User: The target is Flavodoxin-like domain-containing protein.

Target sequence: MNPVTILFGTESGNSEMVADDLCSALERSGIKGEVFGMEDYHIDDLPNQELIFIVTSTYGEGDLPETTEPFFAALTAAKPDLSSTKFAAFGLGDSSYETYNQGIGTLSAALTEYGATQLGSTGYHDASSGLDPSAVALDWLESIPVPTDA

Starting binder: SKGFRAKIQARFARKLAEFKQSPYYQIVKAQYEKLVAVLNNDDATDKDVEAARIKLYKLIKKYRGQ

A model of the two together, with the target as the first chain:
Amino acid sequence: MNPVTILFGTESGNSEMVADDLCSALERSGIKGEVFGMEDYHIDDLPNQELIFIVTSTYGEGDLPETTEPFFAALTAAKPDLSSTKFAAFGLGDSSYETYNQGIGTLSAALTEYGATQLGSTGYHDASSGLDPSAVALDWLESIPVPTDA
Amino acid sequence: SKGFRAKIQARFARKLAEFKQSPYYQIVKAQYEKLVAVLNNDDATDKDVEAARIKLYKLIKKYRGQ
């Protein structure tokens, strides 16, 4: 299998930390991974990916982070055929806001609209919990049926 | 938590090290030291830490590759 691509959108670096730790966990399981910031990822490469992970926070009143917005804009403009792509989704948010984790939902809906298949359920970290976002993400990863070459 | 704060510090220290040959090293280092002060403040809330992280992360992005 080609390397799993892990895309992060972040304001404070939390989503980057989660993406790096997910990548390390996949590699410990024998699955090669590559991590990119969403602002640095060229949208035309998406249809070539067999499996992606998307990790983003909710910004402001439910808006995407500044680093995520260009990716979302490019995605919705290009409307790529993602019918051969699977994705897993992890959100960072704060349950004290009505818009809790709306950003990951916005991205997931767009990917699904363009044909991608979501693996497992969306994972969530809640800033109000006080838990380490990476610890939550690693527990969540155990529930994701990541394809193997076997 | 103190484990989480140590992880934050270590990750930003690695990003700062990438700037050692940059003309912006001292500017980024100064902001890194402000973050470390917040991380070592027992009275700092998780929101205080997040705000300091946003400030440093944005600065790093501004000057990376320059």
């Amino acid at each position: 299998m080609n390397p799993v691509t892990i895309l992060f959108g972040t304001e404070s670096g939390n989503s980057e930390m989660v993406a790096d730790d997910l990548c390390s966990a996949l590699e410990r399981s024998g699955i090669k991974g590559e991590v990119f910031g969403m602002e640095d990822y060229h949208i035309d490469d998406l249809p070539n990916q067999e499996l992606i992970f998307i990790v983003t926070s909710t910004y402001g009143e439910g808006d995407l982070p500044e680093t995520t917005e260009p990716f979302f804009a490019a995605l919705t403009a290009a409307k790529p055929d993602l019918s051969s792509t699977k994705f897993a989704a992890f959100g960072l948010g704060d349950s004290s806001y009505e818009t809790y984790n709306q950003g990951i939902g916005t991205l997931s809906a767009a990917l699904t609209e363009y044909g991608a298949t979501q693996l497992g359920s969306t994972g969530y970290h809640d800033a109000s919990s006080g838990l380490d976002p990476s610890a939550v993400a690693l527990d969540w990863l155990e529930s994701i049926p990541v394809p193997t070459d076997a | 938590s103190k484990g989480f704060r140590a992880k934050i510090q270590a990750r930003f220290a690695r990003k700062l090290a990438e700037f050692k040959q940059s003309p912006y090293y001292q500017i980024v280092k100064a902001q890194y030291e402000k973050l470390v002060a917040v991380l070592n403040n027992d009275d700092a809330t998780d929101k205080d830490v997040e705000a300091a992280r946003i400030k440093l992360y944005k600065l790093i992005k501004k000057y990376r590759g320059q």

Reply: All structures and binding effects here come from computation rather than measurement.

User: Is this binder improved by R53Q?

Reply: It appears so: predicted binding is far stronger. On binder helix 3, Gln53 rests against target Ser12 and hydrogen-bonds to Asn14, as Arg53 does. A shorter, neutral side chain may suit this spot, though the contacts alone don't explain the gain. This variant becomes the parent, the design that changes are made on.

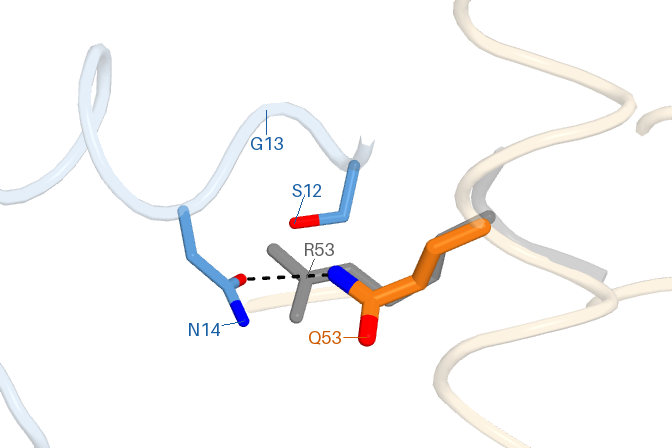
R53Q beside target Ser12, Gly13 and Asn14, with the old side chain gray, the new one orange and target residues blue. In every panel, a dashed line is a polar contact in that particular model; the text counts only contacts that most of the models share.

User: Following F4M and I54V, how does the binder compare with the parent?

Reply: It is predicted to bind comparably. Met4, on binder helix 1, covers target Met17, Asp132 and Pro133 like Phe4. On helix 3, Val54 keeps isoleucine's contact with target Glu11 and Ser12 but loses Tyr59. The parent stays.

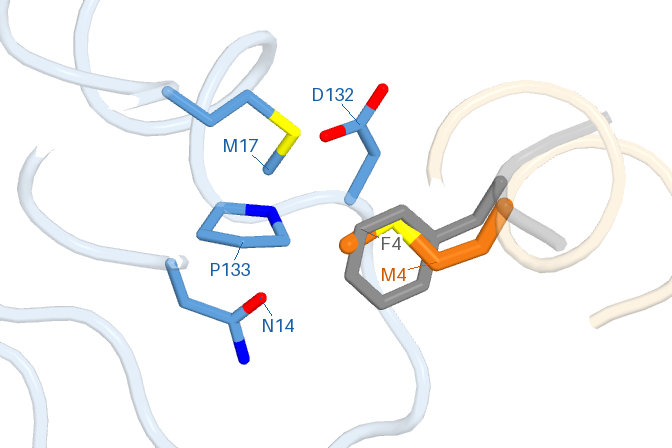
F4M with target Asn14, Met17, Asp132 and Pro133.

User: What would you expect from K61R?

Reply: Expect stronger binding, probably. Lys61 on binder helix 3 forms a salt bridge with target Glu39 and lies against Thr67. Arginine does the same and also reaches Glu66, plausibly because its broad charged tip can span neighboring acids. The change carries forward.

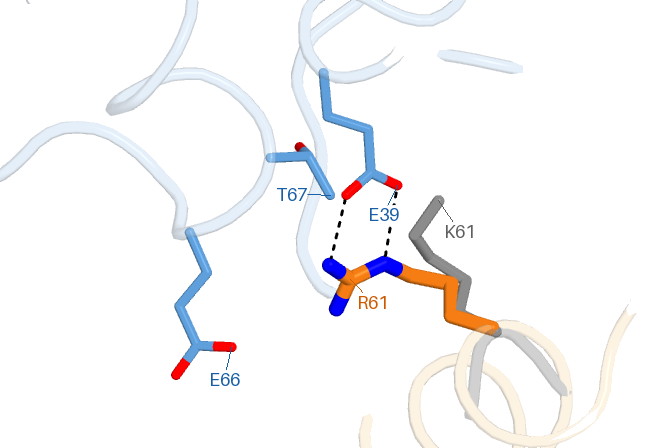
K61R with target Glu39, Glu66 and Thr67.

User: Is the binder improved by R61Y with R64K?

Reply: It appears not; predicted binding worsens sharply. Binder Tyr61 touches target Thr67 and hydrogen-bonds to Glu39, but arginine's salt bridges to Glu39 and Glu66 are gone. Lys64, in the loop after helix 3, preserves the pairing with target Glu39 and Asp40. That suggests position 61 is the costlier change, although this round doesn't separate them. Neither is kept.

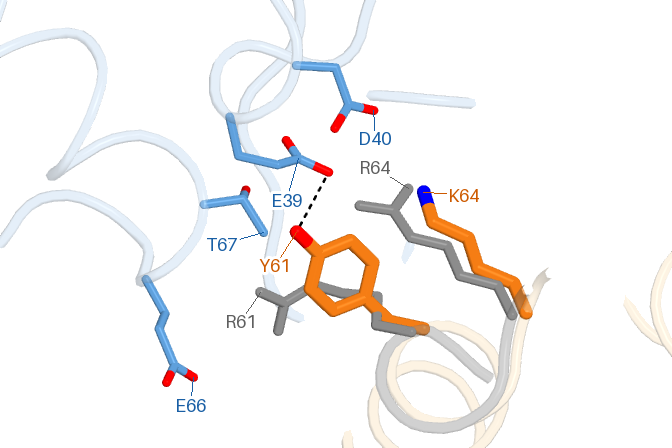
R61Y and R64K with target Glu39, Asp40, Glu66 and Thr67.

User: After Y57H and R64N, how does binding compare?

Reply: It is predicted to be far worse. In the parent, Tyr57 lies along target Thr10, Ser12 and Gly13 and hydrogen-bonds to Glu16, while binder Arg64 pairs with target Glu39 and Asp40. The variant can't be placed reliably on the target, so its contacts are unknown. The parent stands.

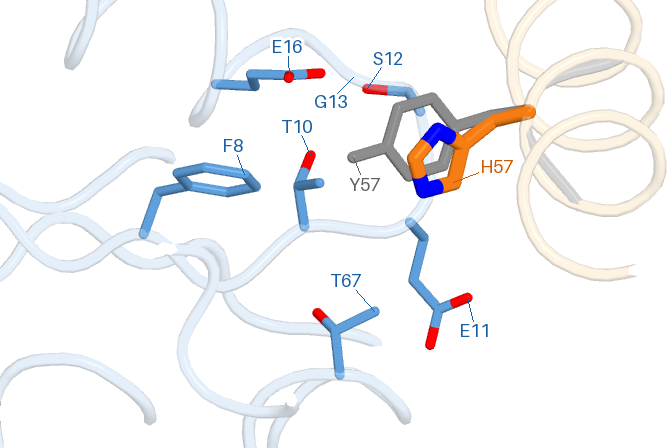
Y57H, overlaid on the parent's pose, with target Phe8, Thr10 to Gly13, Glu16 and Thr67.

User: What would you expect if K15Y and K47L were applied?

Reply: Expect much weaker binding. On binder helix 1, Tyr15 merely leans on target Glu16, where lysine makes a salt bridge. On helix 3, Lys47 only grazes target Asp94 and Tyr97, and leucine finds no lasting contact. Binder Arg11 gains bonds to target Asp21 and the Met17 backbone, but binder Arg64 leaves Glu39 and Asp40 for Glu16. Disrupted charge pairing may be the cause, and both changes are dropped.

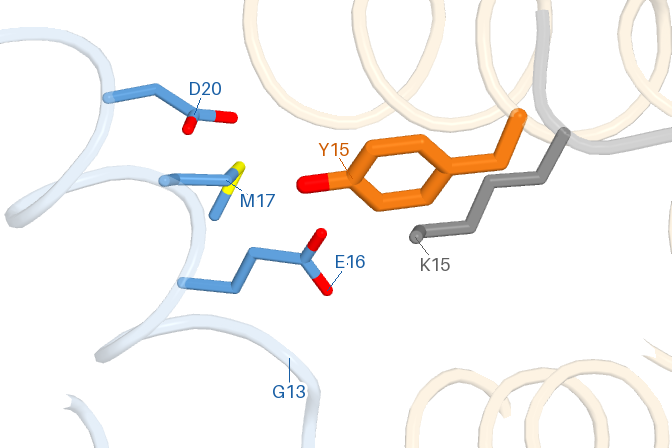
K15Y with target Gly13, Glu16, Met17 and Asp20.

User: Does R64L improve the binder?

Reply: It appears not; modelled binding falls steeply. Leucine loses the salt bridges to target Glu39 and Asp40 and makes no stable contact instead. Binder Lys58 picks up target Glu66, apparently without compensating. This acidic patch seems to need a positive partner, so Arg64 stays.

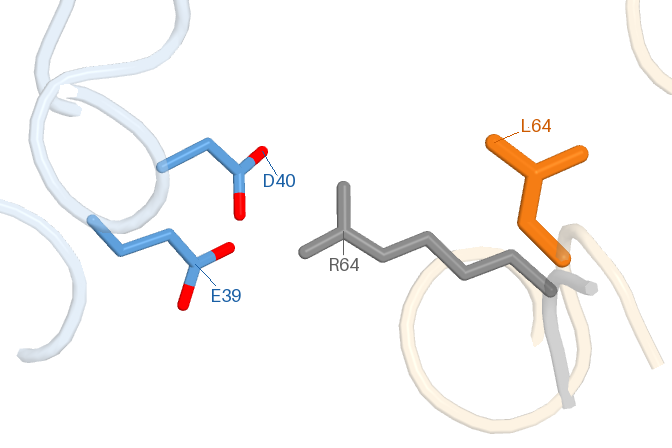
R64L with target Glu39 and Asp40.

User: Following F4Y and R11F, how does it compare with the parent?

Reply: It is predicted to bind better. Binder Tyr4 retains the packing on target Met17, Asp132 and Pro133 and adds a hydrogen bond to Asn14. Also on helix 1, Phe11 gives up arginine's salt bridge to target Asp20, but covers Glu16 as well as Met17. Binder Tyr57 gains contact with target Glu11. Either change could be responsible, and both join the parent.

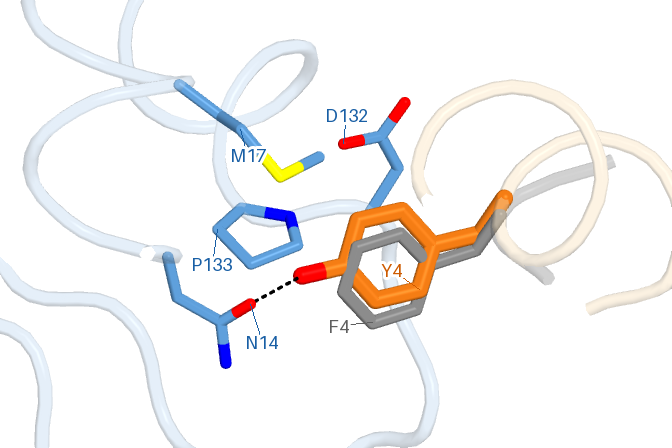
F4Y with target Asn14, Met17, Asp132 and Pro133.

User: What should I expect from I54N?

Reply: Expect roughly unchanged binding. Binder Ile54 sits against target Glu11 and Ser12, whereas asparagine hydrogen-bonds to the Glu11 backbone. The trade looks about even, and Ile54 remains.

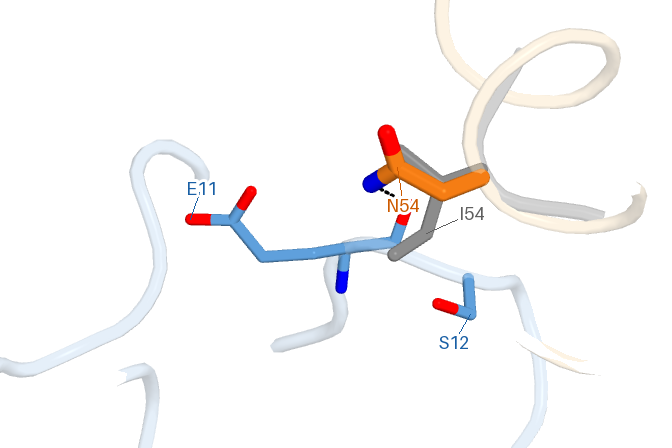
I54N with target Glu11 and Ser12.

User: Is the binder improved by Q53N and R61E?

Reply: It appears not; computed binding is far weaker. The shorter Asn53 still touches target Ser12 but loses glutamine's hydrogen bonds to that residue's backbone and to Asn14. Glu61 replaces arginine's salt bridges with a negative charge near target Glu39, which probably repels it. Binder Glu50 now bonds to target Ser12 and Asn14, and binder Phe11 meets Gly13, seemingly to little avail. Both changes may hurt, and neither is kept.

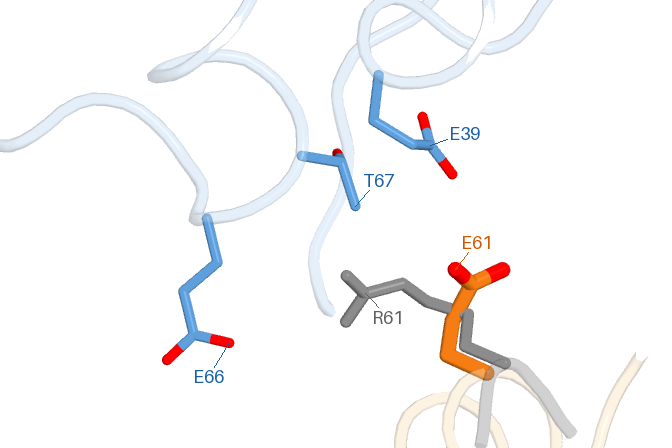
R61E with target Glu39, Glu66 and Thr67.

User: How does K7M compare with the parent?

Reply: It is predicted to bind worse. Lys7 on binder helix 1 lies against target Met17, pairs with Asp21 and hydrogen-bonds to Ser134. Methionine only touches Asp132. Elsewhere, binder Phe11 gains target Gly13 and binder Tyr57 loses target Glu11. The missing amino group likely explains the decline, so Lys7 stays.

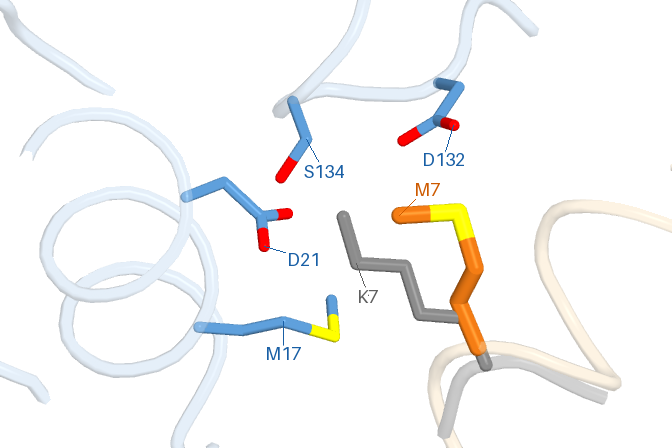
K7M with target Met17, Asp21, Asp132 and Ser134.

User: What would you expect with Y24H?

Reply: Expect about the same binding. Position 24 lies in a binder loop, where neither side chain consistently reaches the target. The parent is retained.

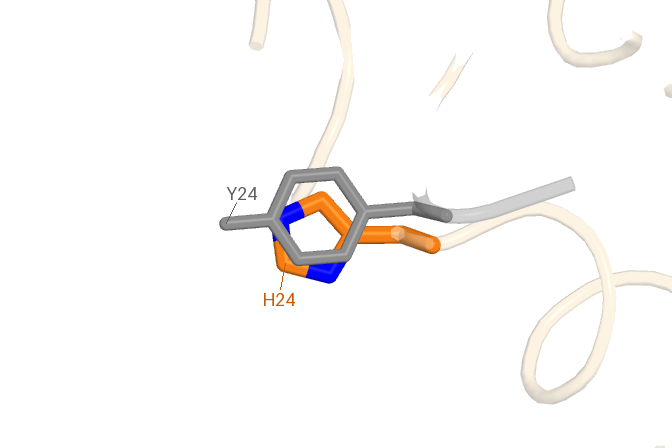
Y24H, with no target residue near enough to draw.

User: Does Y57Q improve the binder?

Reply: It appears not; predicted binding weakens. Gln57 still meets target Glu11 and Ser12 but loses Thr10, Gly13 and the hydrogen bond to Glu16. Tyrosine's ring probably covers this loop better while holding its hydroxyl within reach of the acid. Tyr57 stays.

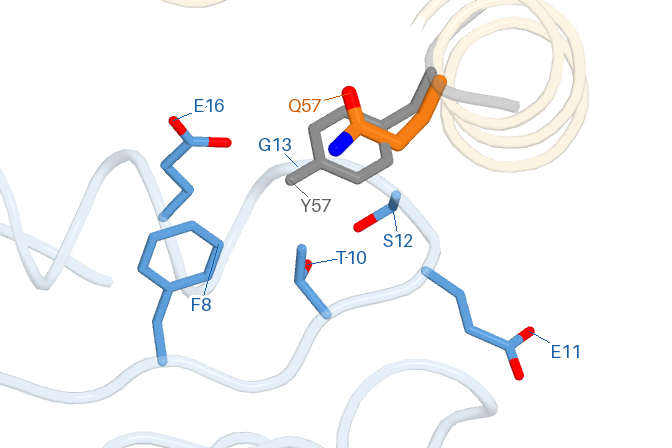
Y57Q with target Phe8, Thr10 to Gly13 and Glu16.

User: Following F11M, how does binding compare?

Reply: It is modelled as worse than the parent's. Binder Met11 keeps the contacts with target Glu16 and Met17 and adds Gly13, while binder Lys58 pairs with target Glu66. These contacts don't explain the loss, though a rigid, flat ring may fit better than a flexible chain. Phe11 remains.

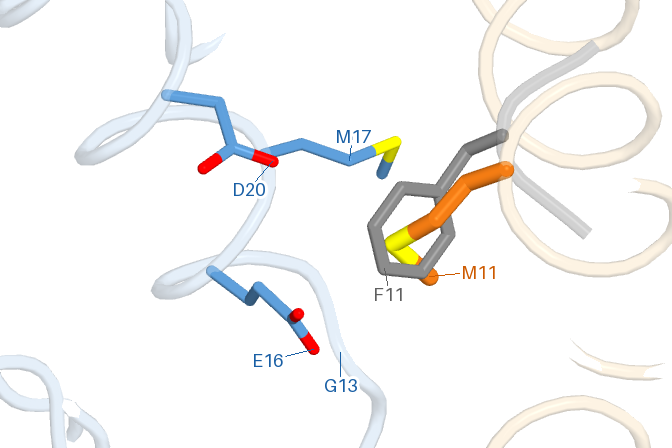
F11M with target Gly13, Glu16, Met17 and Asp20.

User: What would you expect from Y57K with R61Q?

Reply: Expect weaker binding, likely. Lys57 runs along target Glu11 to Gly13 but lacks tyrosine's Thr10 contact and bond to Glu16. Gln61 offers only a hydrogen bond to target Glu39, in place of arginine's salt bridges and Thr67 contact. Either loss could matter, and the parent stands.

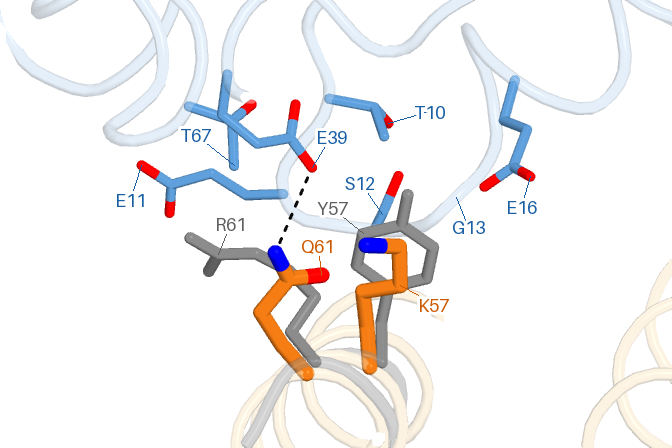
Y57K and R61Q with target Thr10 to Gly13, Glu16, Glu39 and Thr67.

User: Is the binder improved by K15R and R61K?

Reply: It appears not; computed binding worsens. Arg15 pairs with target Asp20 as well as Glu16, binder Lys47 pairs with Asp94, and binder Phe11 reaches Gly13. However, Lys61 loses target Glu66 and only brushes Glu39 and Thr67, while binder Arg64 loses its salt bridges. Given the earlier K61R round, reverting to lysine is the likely cause. Neither change is kept.

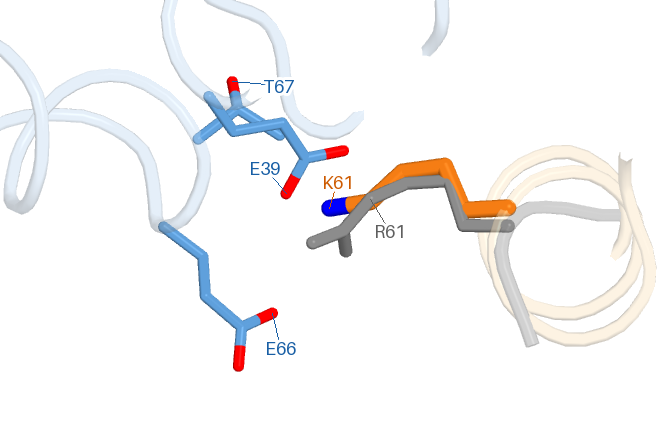
R61K with target Glu39, Glu66 and Thr67.

User: After V28L and I54V, how does it compare with the parent?

Reply: It is expected to bind comparably. Position 28, on binder helix 2, has no persistent target contact with either side chain. Val54 keeps target Ser12 and loses Glu11, again suggesting a tolerant position. The parent is unchanged.

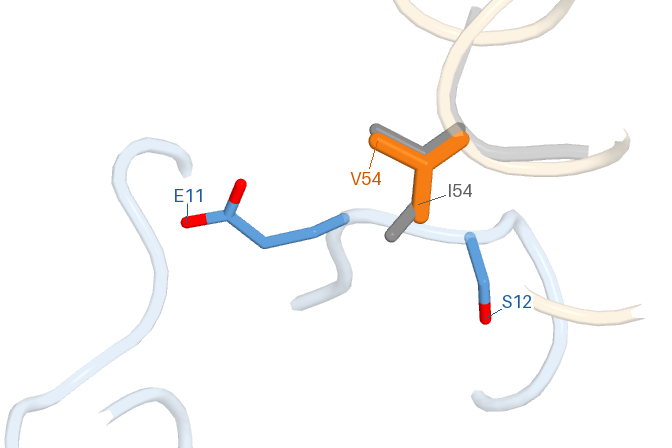
I54V with target Glu11 and Ser12.

User: What would you expect if I8F were applied?

Reply: Expect weaker binding, probably. Both side chains touch target Met17 from binder helix 1. Although binder Phe11 gains Gly13, binder Tyr4, Lys7 and Gln53 lose their respective bonds to target Asn14, Asp21 and the Ser12 backbone. The bulkier ring may nudge them out of place. Ile8 stays.

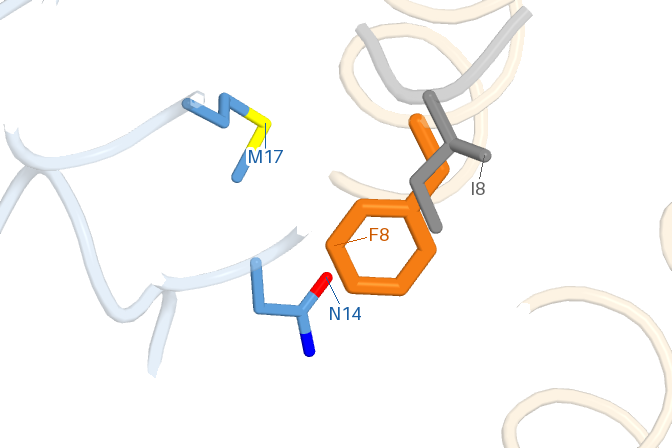
I8F with target Asn14 and Met17.

User: Which design is best overall, and what does this target want?

Reply: The best carries F4Y, R11F, R53Q and K61R. It is predicted to bind far better than the start, with a confidently modelled interface.

Final binder: SKGYRAKIQAFFARKLAEFKQSPYYQIVKAQYEKLVAVLNNDDATDKDVEAAQIKLYKLIRKYRGQ

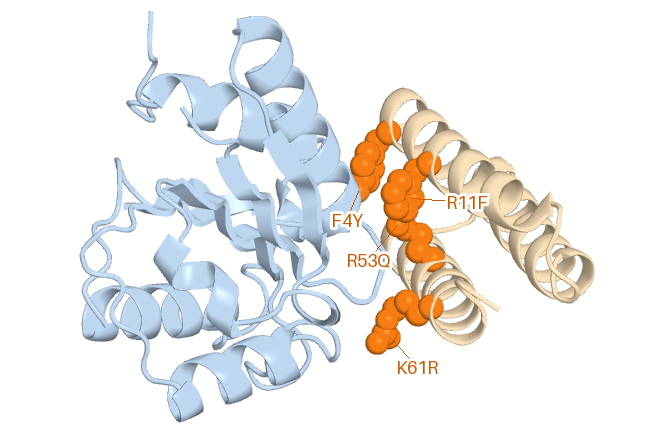
The final complex, with the target pale blue, the binder pale orange and side chains that differ from the start as orange spheres.

On binder helix 1, the predictions favor Tyr4, Ile8 and Phe11 gathered around target Met17, flanked by Lys7 and Lys15 pairing with target Asp21 and Glu16. On helix 3, they favor neutral Gln53 hydrogen-bonding to target Ser12 and Asn14, and aromatic Tyr57 lying across the target loop from Thr10 to Gly13. Target Glu39, Asp40 and Glu66 call for positive charge at binder positions 61 and 64, with arginine preferred to lysine at 61.

Binder position 54 tolerates valine or asparagine, and the changes at 24 and 28 appear neutral. The predictions argue against removing the charge at 7 or 64, placing neutral or acidic residues at 61, swapping the rings at 11 or 57 for flexible chains, or crowding position 8 with a ring.